# Nanobody swaps against a ferric uptake regulation protein

This site on the ferric uptake regulation protein from Planctomycetota poses a problem of mixed chemistry. Its helices present small hydrophobic side chains beside an aspartate and a histidine, while nearby loops and a strand add hydroxyls, cysteines and further charges. A binder has to cover the greasy parts without stranding polar groups away from water.

Target sequence: MTKNDESLDPVKQAIREAGLRATPARMATLQLLRASNTPLTHAVVSDHLAVNGVDKATAFRNLNDMVEAGLVRRTEVGDHVWRFEATSADHDNTHPHFLCVDCGTVSCLDDVKLTAGSQRASEKIGEVTEILLRGHCNECR

Starting nanobody: EVQLVESGGGLVQAGGSLRLSCVASGIRSLRGLNAWYRQPPGNERDWVATIINTYTIYADSVKGRFTVSRDNAKNTLYLQMNSLEPEDTATYYCWDGPNKIWGQGTLVTVSS

Here is the predicted structure of the unmutated complex.
Amino acid sequence: MTKNDESLDPVKQAIREAGLRATPARMATLQLLRASNTPLTHAVVSDHLAVNGVDKATAFRNLNDMVEAGLVRRTEVGDHVWRFEATSADHDNTHPHFLCVDCGTVSCLDDVKLTAGSQRASEKIGEVTEILLRGHCNECR
Amino acid sequence: EVQLVESGGGLVQAGGSLRLSCVASGIRSLRGLNAWYRQPPGNERDWVATIINTYTIYADSVKGRFTVSRDNAKNTLYLQMNSLEPEDTATYYCWDGPNKIWGQGTLVTVSS
Repeated sequence: MTKNDESLDPVKQAIREAGLRATPARMATLQLLRASNTPLTHAVVSDHLAVNGVDKATAFRNLNDMVEAGLVRRTEVGDHVWRFEATSADHDNTHPHFLCVDCGTVSCLDDVKLTAGSQRASEKIGEVTEILLRGHCNECR
Repeated sequence: EVQLVESGGGLVQAGGSLRLSCVASGIRSLRGLNAWYRQPPGNERDWVATIINTYTIYADSVKGRFTVSRDNAKNTLYLQMNSLEPEDTATYYCWDGPNKIWGQGTLVTVSS
């Protein structure tokens, strides 16, 4: 066997440190979310877990338990669909993302930053944790 | 009846490449979530890669080396495997999420 159990050891460790049992479904969920560079819908996570015989309601409950435990963050990006992503202590999410409001694709906008004036203005209100641009991608317009 | 048939497996030396195909029949087109899994000898199936429309997600162990793609006109899911290592030795299975079915698998053996 050459598949490194270490690829799942950090996932298992993180789940146990959060106070949850490291079930196959939880490990598969966190592994998927950590591998994704964009938040995923409940439907995507549920389809992923179907290989393990996990039904949609159980997949949703599993996601919510992991949100309460701090392993997963739930977000709503304005299309009335909840999305889920793994939390990270060192994750930098100051890079803007582009959400296509038609197809739901989220794209990373490298090299895009707030201007110094905009950053200063936003800091008077509070700490910026996320920058999201919304529009229509080229495939949908 | 929906069926998935994988092909393209075989014996390859470390550092080599293979392209796996998964042809679907009994449906008009593959859509939604499709994935590749692999089962190393004597072990459970492990997730390899997932494709949803044009969005792709890879397990850490294959990221940068494997590419999943889908050709809806040919009703075929592909896995391009580069820089193969002995630990990639496994039976590779394709998965169709909407119909919840597996293919029968294709064996990949990577020798050192």

All structures are predicted, and every outcome is computed from them rather than measured. Each candidate is built on and compared with the template, the best design so far. Swaps are always in the binder, and numbering is sequential along each chain, not by antibody convention.

## p.Leu33Ile and p.Lys100Glu

In CDR1, Leu33 rests against target Asp47 and His48, while Lys100 in CDR3 grazes target Ala50. With isoleucine and glutamate in their places, the candidate underperforms in silico by a wide margin. No reliable pose emerges, so either the altered branching or the charge reversal could be responsible.

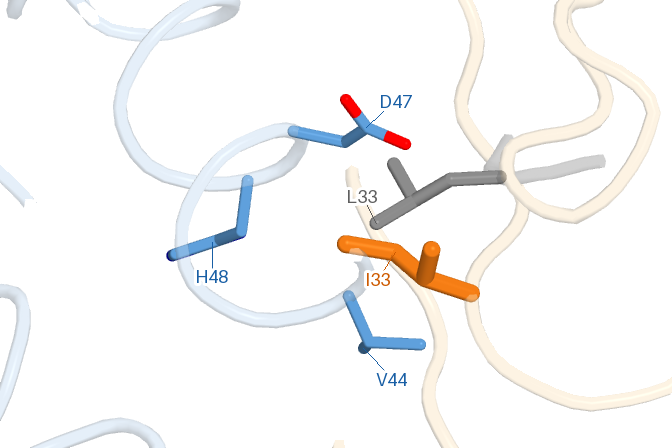
The p.Leu33Ile swap is shown with the old side chain gray, the new one orange, and target Val44, Asp47 and His48 blue. Each close-up shows one of several predicted models, with close polar atoms joined by dashes; some don't hold up in repeat predictions, and the text doesn't count them.

## p.Tyr55Arg and p.Ala59Gly

In CDR2, Tyr55 hydrogen-bonds to target Ser36 and the Asn37 backbone and leans on Thr38. Binder Ala59 just reaches target Gln31. Replacing both leaves performance about level. Arg55 hydrogen-bonds to target Thr38 and meets Leu40, perhaps offsetting the lost bonds, while the glycine makes no lasting contact.

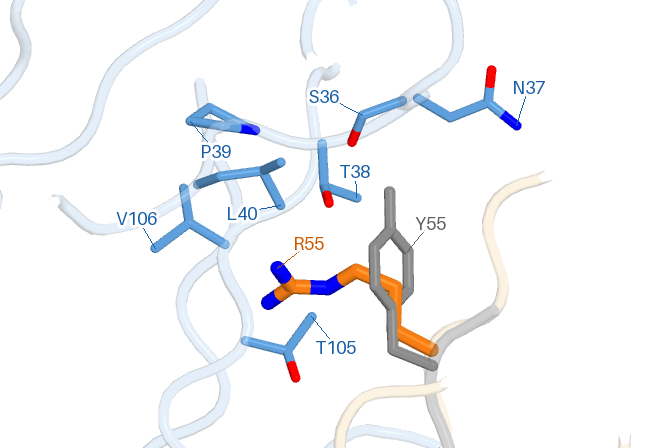
Target Ser36, Asn37, Thr38 and Leu40 surround p.Tyr55Arg.

## p.Thr50Asn and p.Trp95Tyr

Binder Thr50 skims target His48, and Trp95 in CDR3 covers target Ala50 and Val51. This candidate underperforms in silico. Asn50 gains a hydrogen bond to target His48, but the tyrosine keeps only Val51. The new bond may not repay the reduced packing or the cost of burying polar groups.

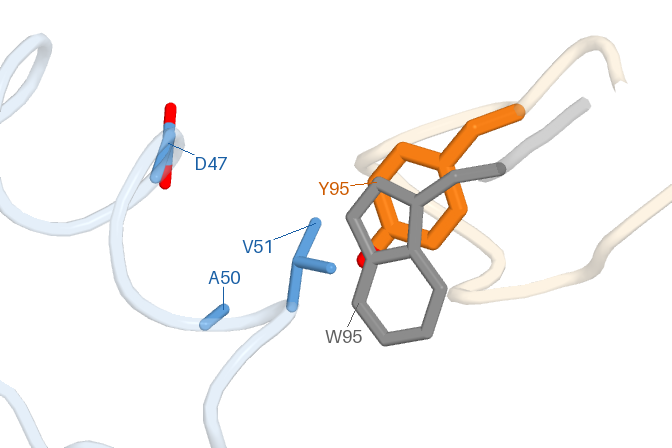
The p.Trp95Tyr swap appears beside target Ala50 and Val51.

## p.Leu33Asn and p.Trp95Leu

These swaps replace the leucine over target Asp47 and His48 and the tryptophan over target Ala50 and Val51. The result roughly matches the template. Asn33 touches and hydrogen-bonds to target Asp47, whereas Leu95 scarcely reaches target Val51. Either the bond compensates or the large ring is dispensable.

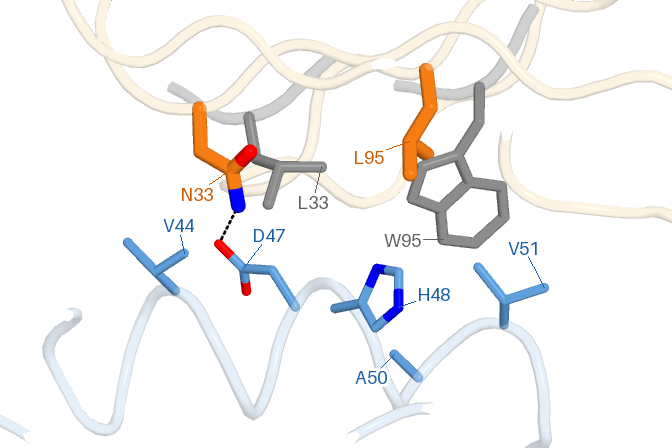
Both p.Leu33Asn and p.Trp95Leu are drawn with target Asp47, His48, Ala50 and Val51.

## p.Tyr55Trp and p.Ile57Leu

Binder Tyr55 bonds to target Ser36 and Asn37, and binder Ile57 nestles among target Leu32, Ala35, Ser36 and Leu40. The swapped pair heavily underperforms in silico and yields no dependable pose. A bulkier ring and a reshaped neighbor may fit poorly together, though their effects cannot be separated.

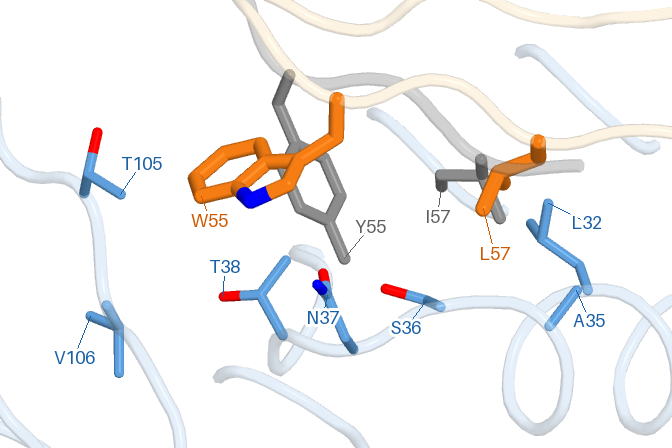
Target Leu32, Ala35, Ser36 and Thr38 accompany p.Tyr55Trp and p.Ile57Leu.

## p.Asn53His and p.Tyr55Leu

Asn53 in CDR2 has no stable partner, while Tyr55 engages the target from Ser36 to Thr38. With histidine and leucine, the candidate outperforms in silico and becomes the template. His53 also lacks a partner, and Leu55 keeps only the packing on target Thr38. The contacts do not explain the gain, but the tyrosine's hydrogen bonds appear unnecessary.

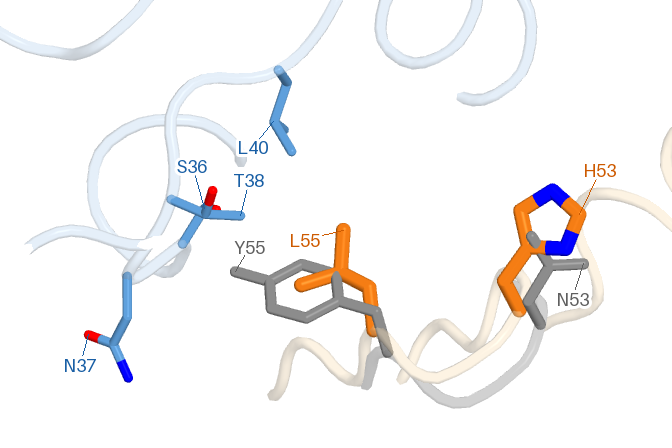
The swaps p.Tyr55Leu and p.Asn53His are shown with target Ser36, Asn37, Thr38 and Leu40.

## p.Ile52Val and p.Ile57Arg

In this template, Ile52 in CDR2 brushes target Val44, and Ile57 still occupies the patch around target Leu32. The candidate underperforms sharply in silico, with no trustworthy placement. Putting a long, charged arginine on a mostly nonpolar patch is a plausible cause, although the valine may contribute.

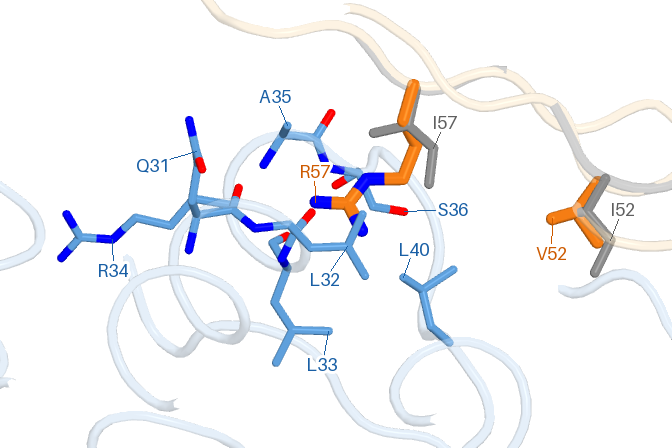
Laid onto the template's pose, p.Ile57Arg and p.Ile52Val appear with target Leu32, Ala35, Ser36 and Leu40.

## p.Leu55Val and p.Ile57Leu

Binder Leu55 lies against target Thr38, and Ile57 spans target Leu32, Ala35, Ser36 and Leu40. Together the swaps underperform in silico. Val55 loses steady contact, Leu57 misses target Leu40, and binder Asp46 comes near the like-charged target Asp5. Thinner packing, possibly with some repulsion, may explain the decline.

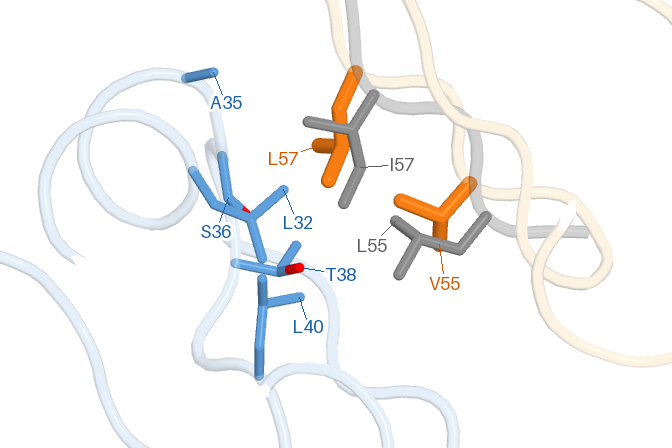
Target Leu32, Ala35, Thr38 and Leu40 frame p.Ile57Leu and p.Leu55Val.

## p.Thr54Asn and p.Trp95Phe

Thr54 in CDR2 contacts target Glu139, and Trp95 now rests on target Val51 alone. Asparagine and phenylalanine make little difference to the outcome. Asn54 stays against target Glu139 and Phe95 covers target Ala50 and Val51, suggesting that a smaller nonpolar ring can do the same work.

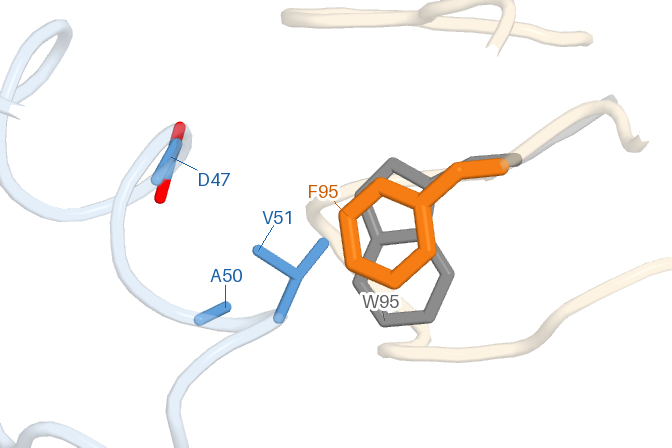
The p.Trp95Phe swap is drawn near target Asp47, Ala50 and Val51.

## p.Thr54Tyr and p.Ile57His

Tyrosine replaces the threonine at target Glu139, and histidine the isoleucine reaching from target Leu32 to Leu40. In silico, this candidate underperforms severely. Tyr54 hydrogen-bonds to target Ser107 and touches Cys137, while binder His53 gains target Cys103 and a bond to Glu139. However, His57 loses target Leu40 and Leu55 leaves target Thr38. The added bonds seemingly cannot offset a polar ring on the hydrophobic patch, though the tyrosine could share the blame.

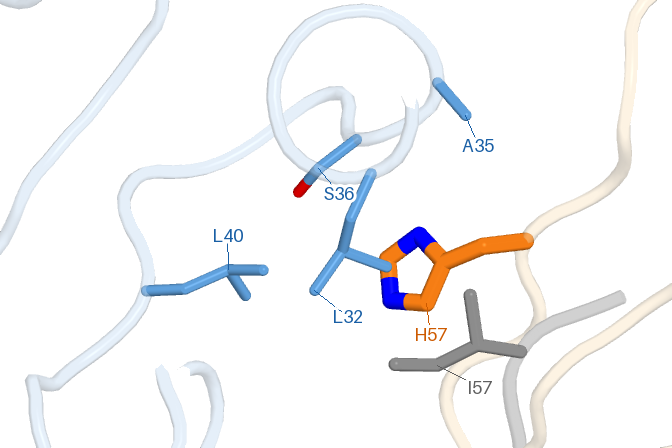
Target Leu32, Ala35, Ser36 and Leu40 are shown around p.Ile57His.

## p.Thr54Pro and p.Ile57Val

The same threonine and isoleucine, on target Glu139 and the Leu32 patch, become proline and valine. The candidate runs about even with the template. Pro54 only grazes target Thr105, and Val57 holds target Leu32, Ala35 and Ser36 without Leu40. A smaller aliphatic residue apparently preserves enough packing here.

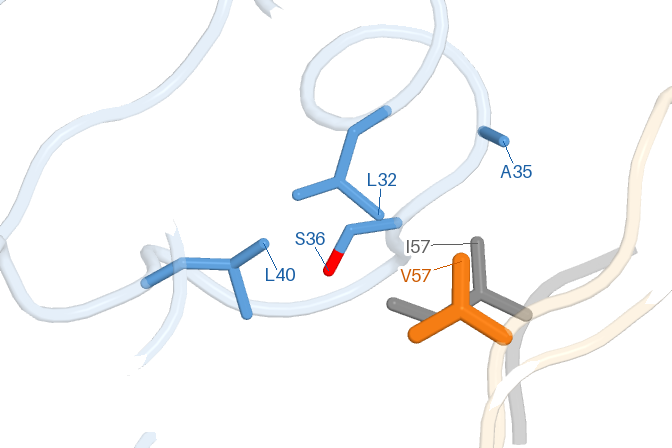
The p.Ile57Val swap appears with target Leu32, Ala35, Ser36 and Leu40.

## p.Leu55Val and p.Tyr58Phe

Binder Leu55 meets target Thr38, and Tyr58 in CDR2 lightly touches target Ala35. Performance is essentially unchanged. Val55 moves to target Thr105, the phenylalanine keeps the faint contact, and binder His53 picks up target Cys103 and Glu139. The loop may accommodate the shorter residue by changing partners.

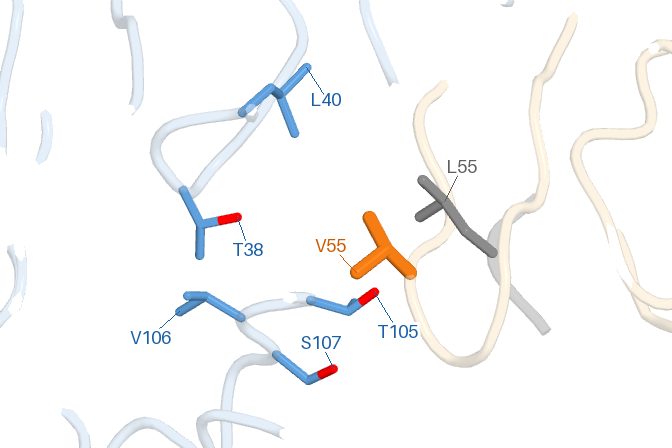
Target Thr38, Leu40 and Thr105 flank p.Leu55Val.

## p.Leu33Lys and p.Thr54Ser

Lysine replaces the leucine on target Asp47 and His48, and serine the threonine on target Glu139. The pair greatly underperforms in silico, and no convincing complex is predicted. A nearby carboxylate does not guarantee a salt bridge: the lysine may be too long or too costly to bury, although its effect is not isolated.

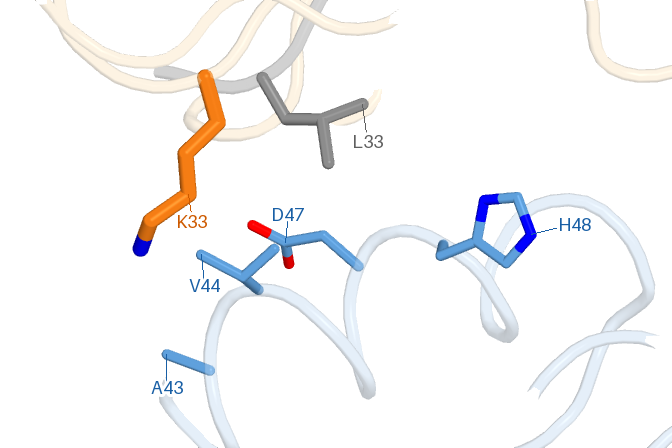
The p.Leu33Lys swap is shown beside target Val44, Asp47 and His48.

## p.Leu33Trp and p.Ile57Val

Binder Leu33 covers target Asp47 and His48, and Ile57 the patch around target Leu32. With tryptophan and valine, the candidate underperforms steeply in silico and finds no settled pose. Because the valine is tolerated alongside Pro54, crowding by the tryptophan is the likelier cause.

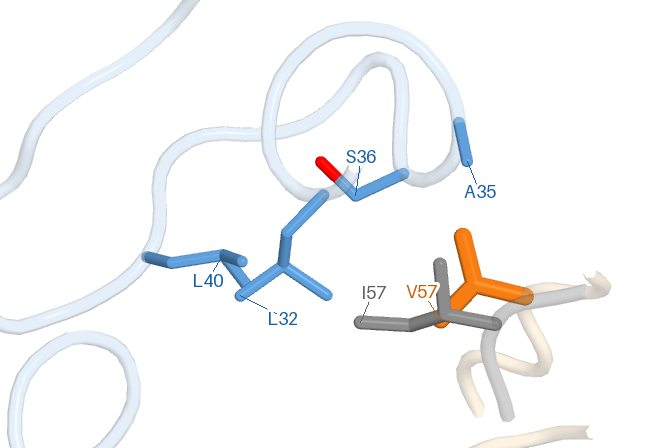
Target Leu32, Ala35, Ser36 and Leu40 border p.Ile57Val.

## p.Ile57Leu and p.Tyr58Phe

Binder Ile57 contacts target Leu32, Ala35, Ser36 and Leu40, with the adjacent tyrosine just reaching Ala35. This candidate performs on a par with the template. Leu57 retains only target Leu32 and Ser36, Phe58 still skims target Ala35, and Leu55 loses target Thr38. Leucine's poorer showings both involve a simultaneous swap at position 55, so its fit probably depends on that neighbor.

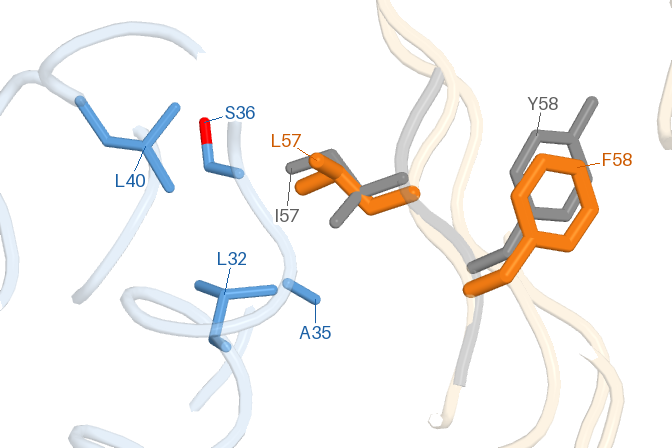
Both p.Ile57Leu and p.Tyr58Phe appear with target Leu32, Ala35, Ser36 and Leu40.

## p.Tyr58Thr and p.Trp95Asp

Binder Tyr58 sits at the edge of target Ala35, and Trp95 lies on target Val51. Given threonine and aspartate, the design underperforms drastically in silico, leaving its placement uncertain. A carboxylate is probably a poor partner for valine, and losing the ring at position 58 could also unsettle CDR2.

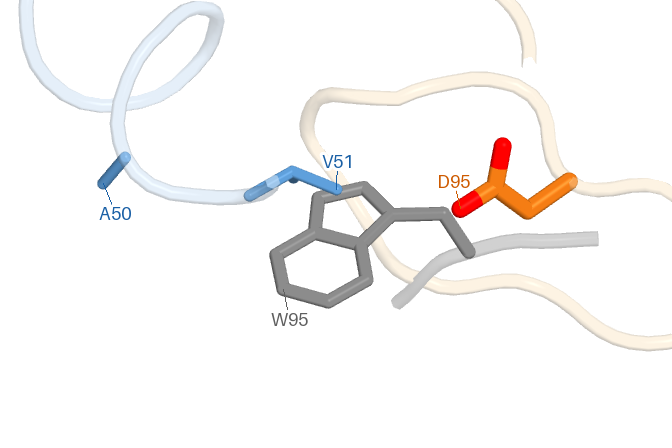
The p.Trp95Asp swap is drawn with target Ala50 and Val51.

## p.Thr54Phe and p.Ile57Arg

Phenylalanine replaces the threonine against target Glu139, and arginine the isoleucine on the target's Leu32 patch. The candidate underperforms in silico by a large margin and has no credible pose. Arg57 has now fared badly with different companion swaps, strengthening the inference that this patch disfavors its charge or length.

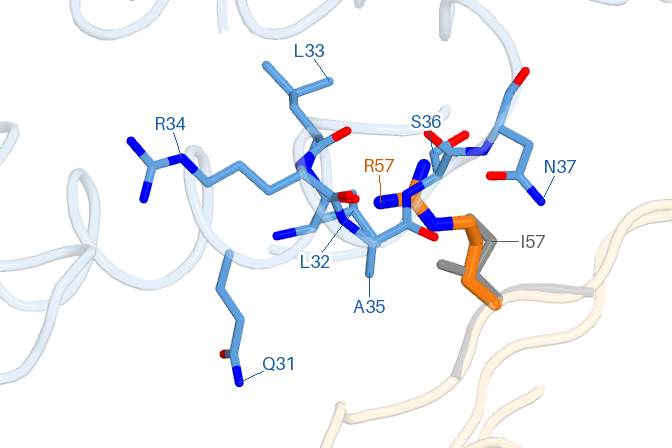
Overlaid on the template's pose, p.Ile57Arg is shown with target Gln31, Leu32, Ala35 and Ser36.

## p.Ile52Arg and p.Thr54Ile

Binder Ile52 makes only glancing contact with target Val44, and Thr54 rests on target Glu139. This candidate outperforms the template in silico, and both swaps are kept.

Arg52 lies along target Val44 and forms a salt bridge with Asp47, while Ile54 contacts target Thr105, Cys137 and Glu139. The pose shifts, bringing binder His53 onto target Cys103 and moving binder Leu55 from target Thr38 to Leu40 and Val44. Arginine plausibly suits this spot because its hydrocarbon stem and charged tip each find a partner, while isoleucine offers more nonpolar surface than threonine. Neither swap can be credited alone.

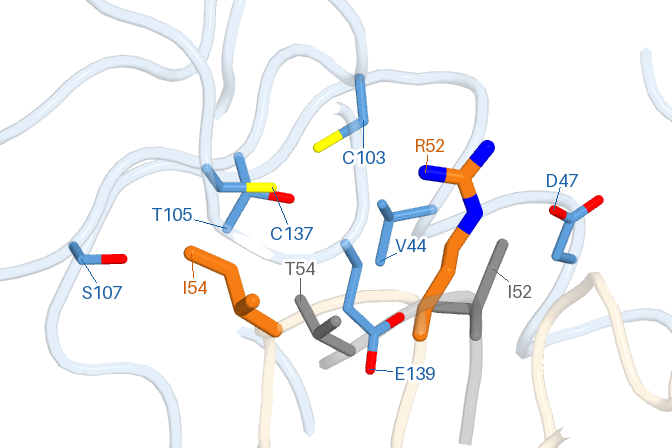
The swaps p.Thr54Ile and p.Ile52Arg appear with target Val44, Asp47, Thr105, Cys137 and Glu139.

## The design with p.Ile52Arg, p.Asn53His, p.Thr54Ile and p.Tyr55Leu

The best design overall carries these four consecutive CDR2 swaps. It far outperforms the starting nanobody in silico, and its interface is predicted with confidence.

Final sequence: EVQLVESGGGLVQAGGSLRLSCVASGIRSLRGLNAWYRQPPGNERDWVATIRHILTIYADSVKGRFTVSRDNAKNTLYLQMNSLEPEDTATYYCWDGPNKIWGQGTLVTVSS

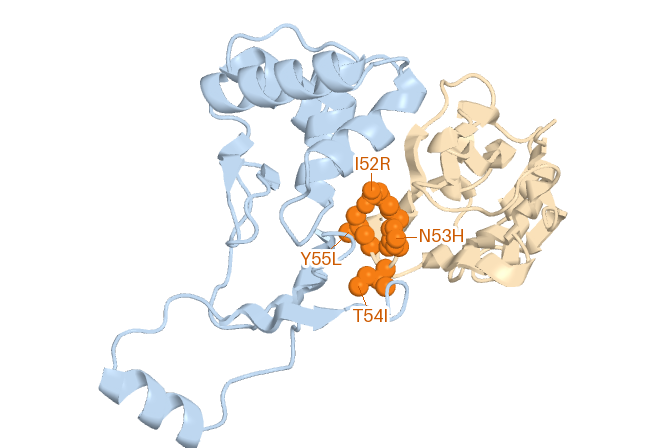
The whole complex shows the target in pale blue, the binder in pale orange and the changed side chains as orange spheres.

## What this target wants from a binder

The predictions favor hydrophobic cover for the target's helices. Binder Ile57 fits among target Leu32, Ala35, Ser36 and Leu40, with valine or leucine tolerated in some combinations. Position 33 suits a medium-sized, uncharged residue such as leucine or asparagine, and position 95 a nonpolar one. The framework contributes too, though no swap tests it: Trp47 covers target Gln31, Leu32, Ala35 and His48, binder Tyr37 and Trp102 meet target Val51, and Lys63 hydrogen-bonds to the backbone of target Ala35.

Elsewhere in CDR2, the models favor arginine at 52 facing target Asp47, together with aliphatic residues at 54 and 55 that extend the packing to target Thr105, Cys137 and Leu40.

They disfavor designs with arginine or histidine at 57, aspartate at 95, tryptophan at 55, or isoleucine, lysine or tryptophan at 33, although each warning comes from paired swaps. Extra hydrogen bonds gained at the expense of packing bring no predicted advantage.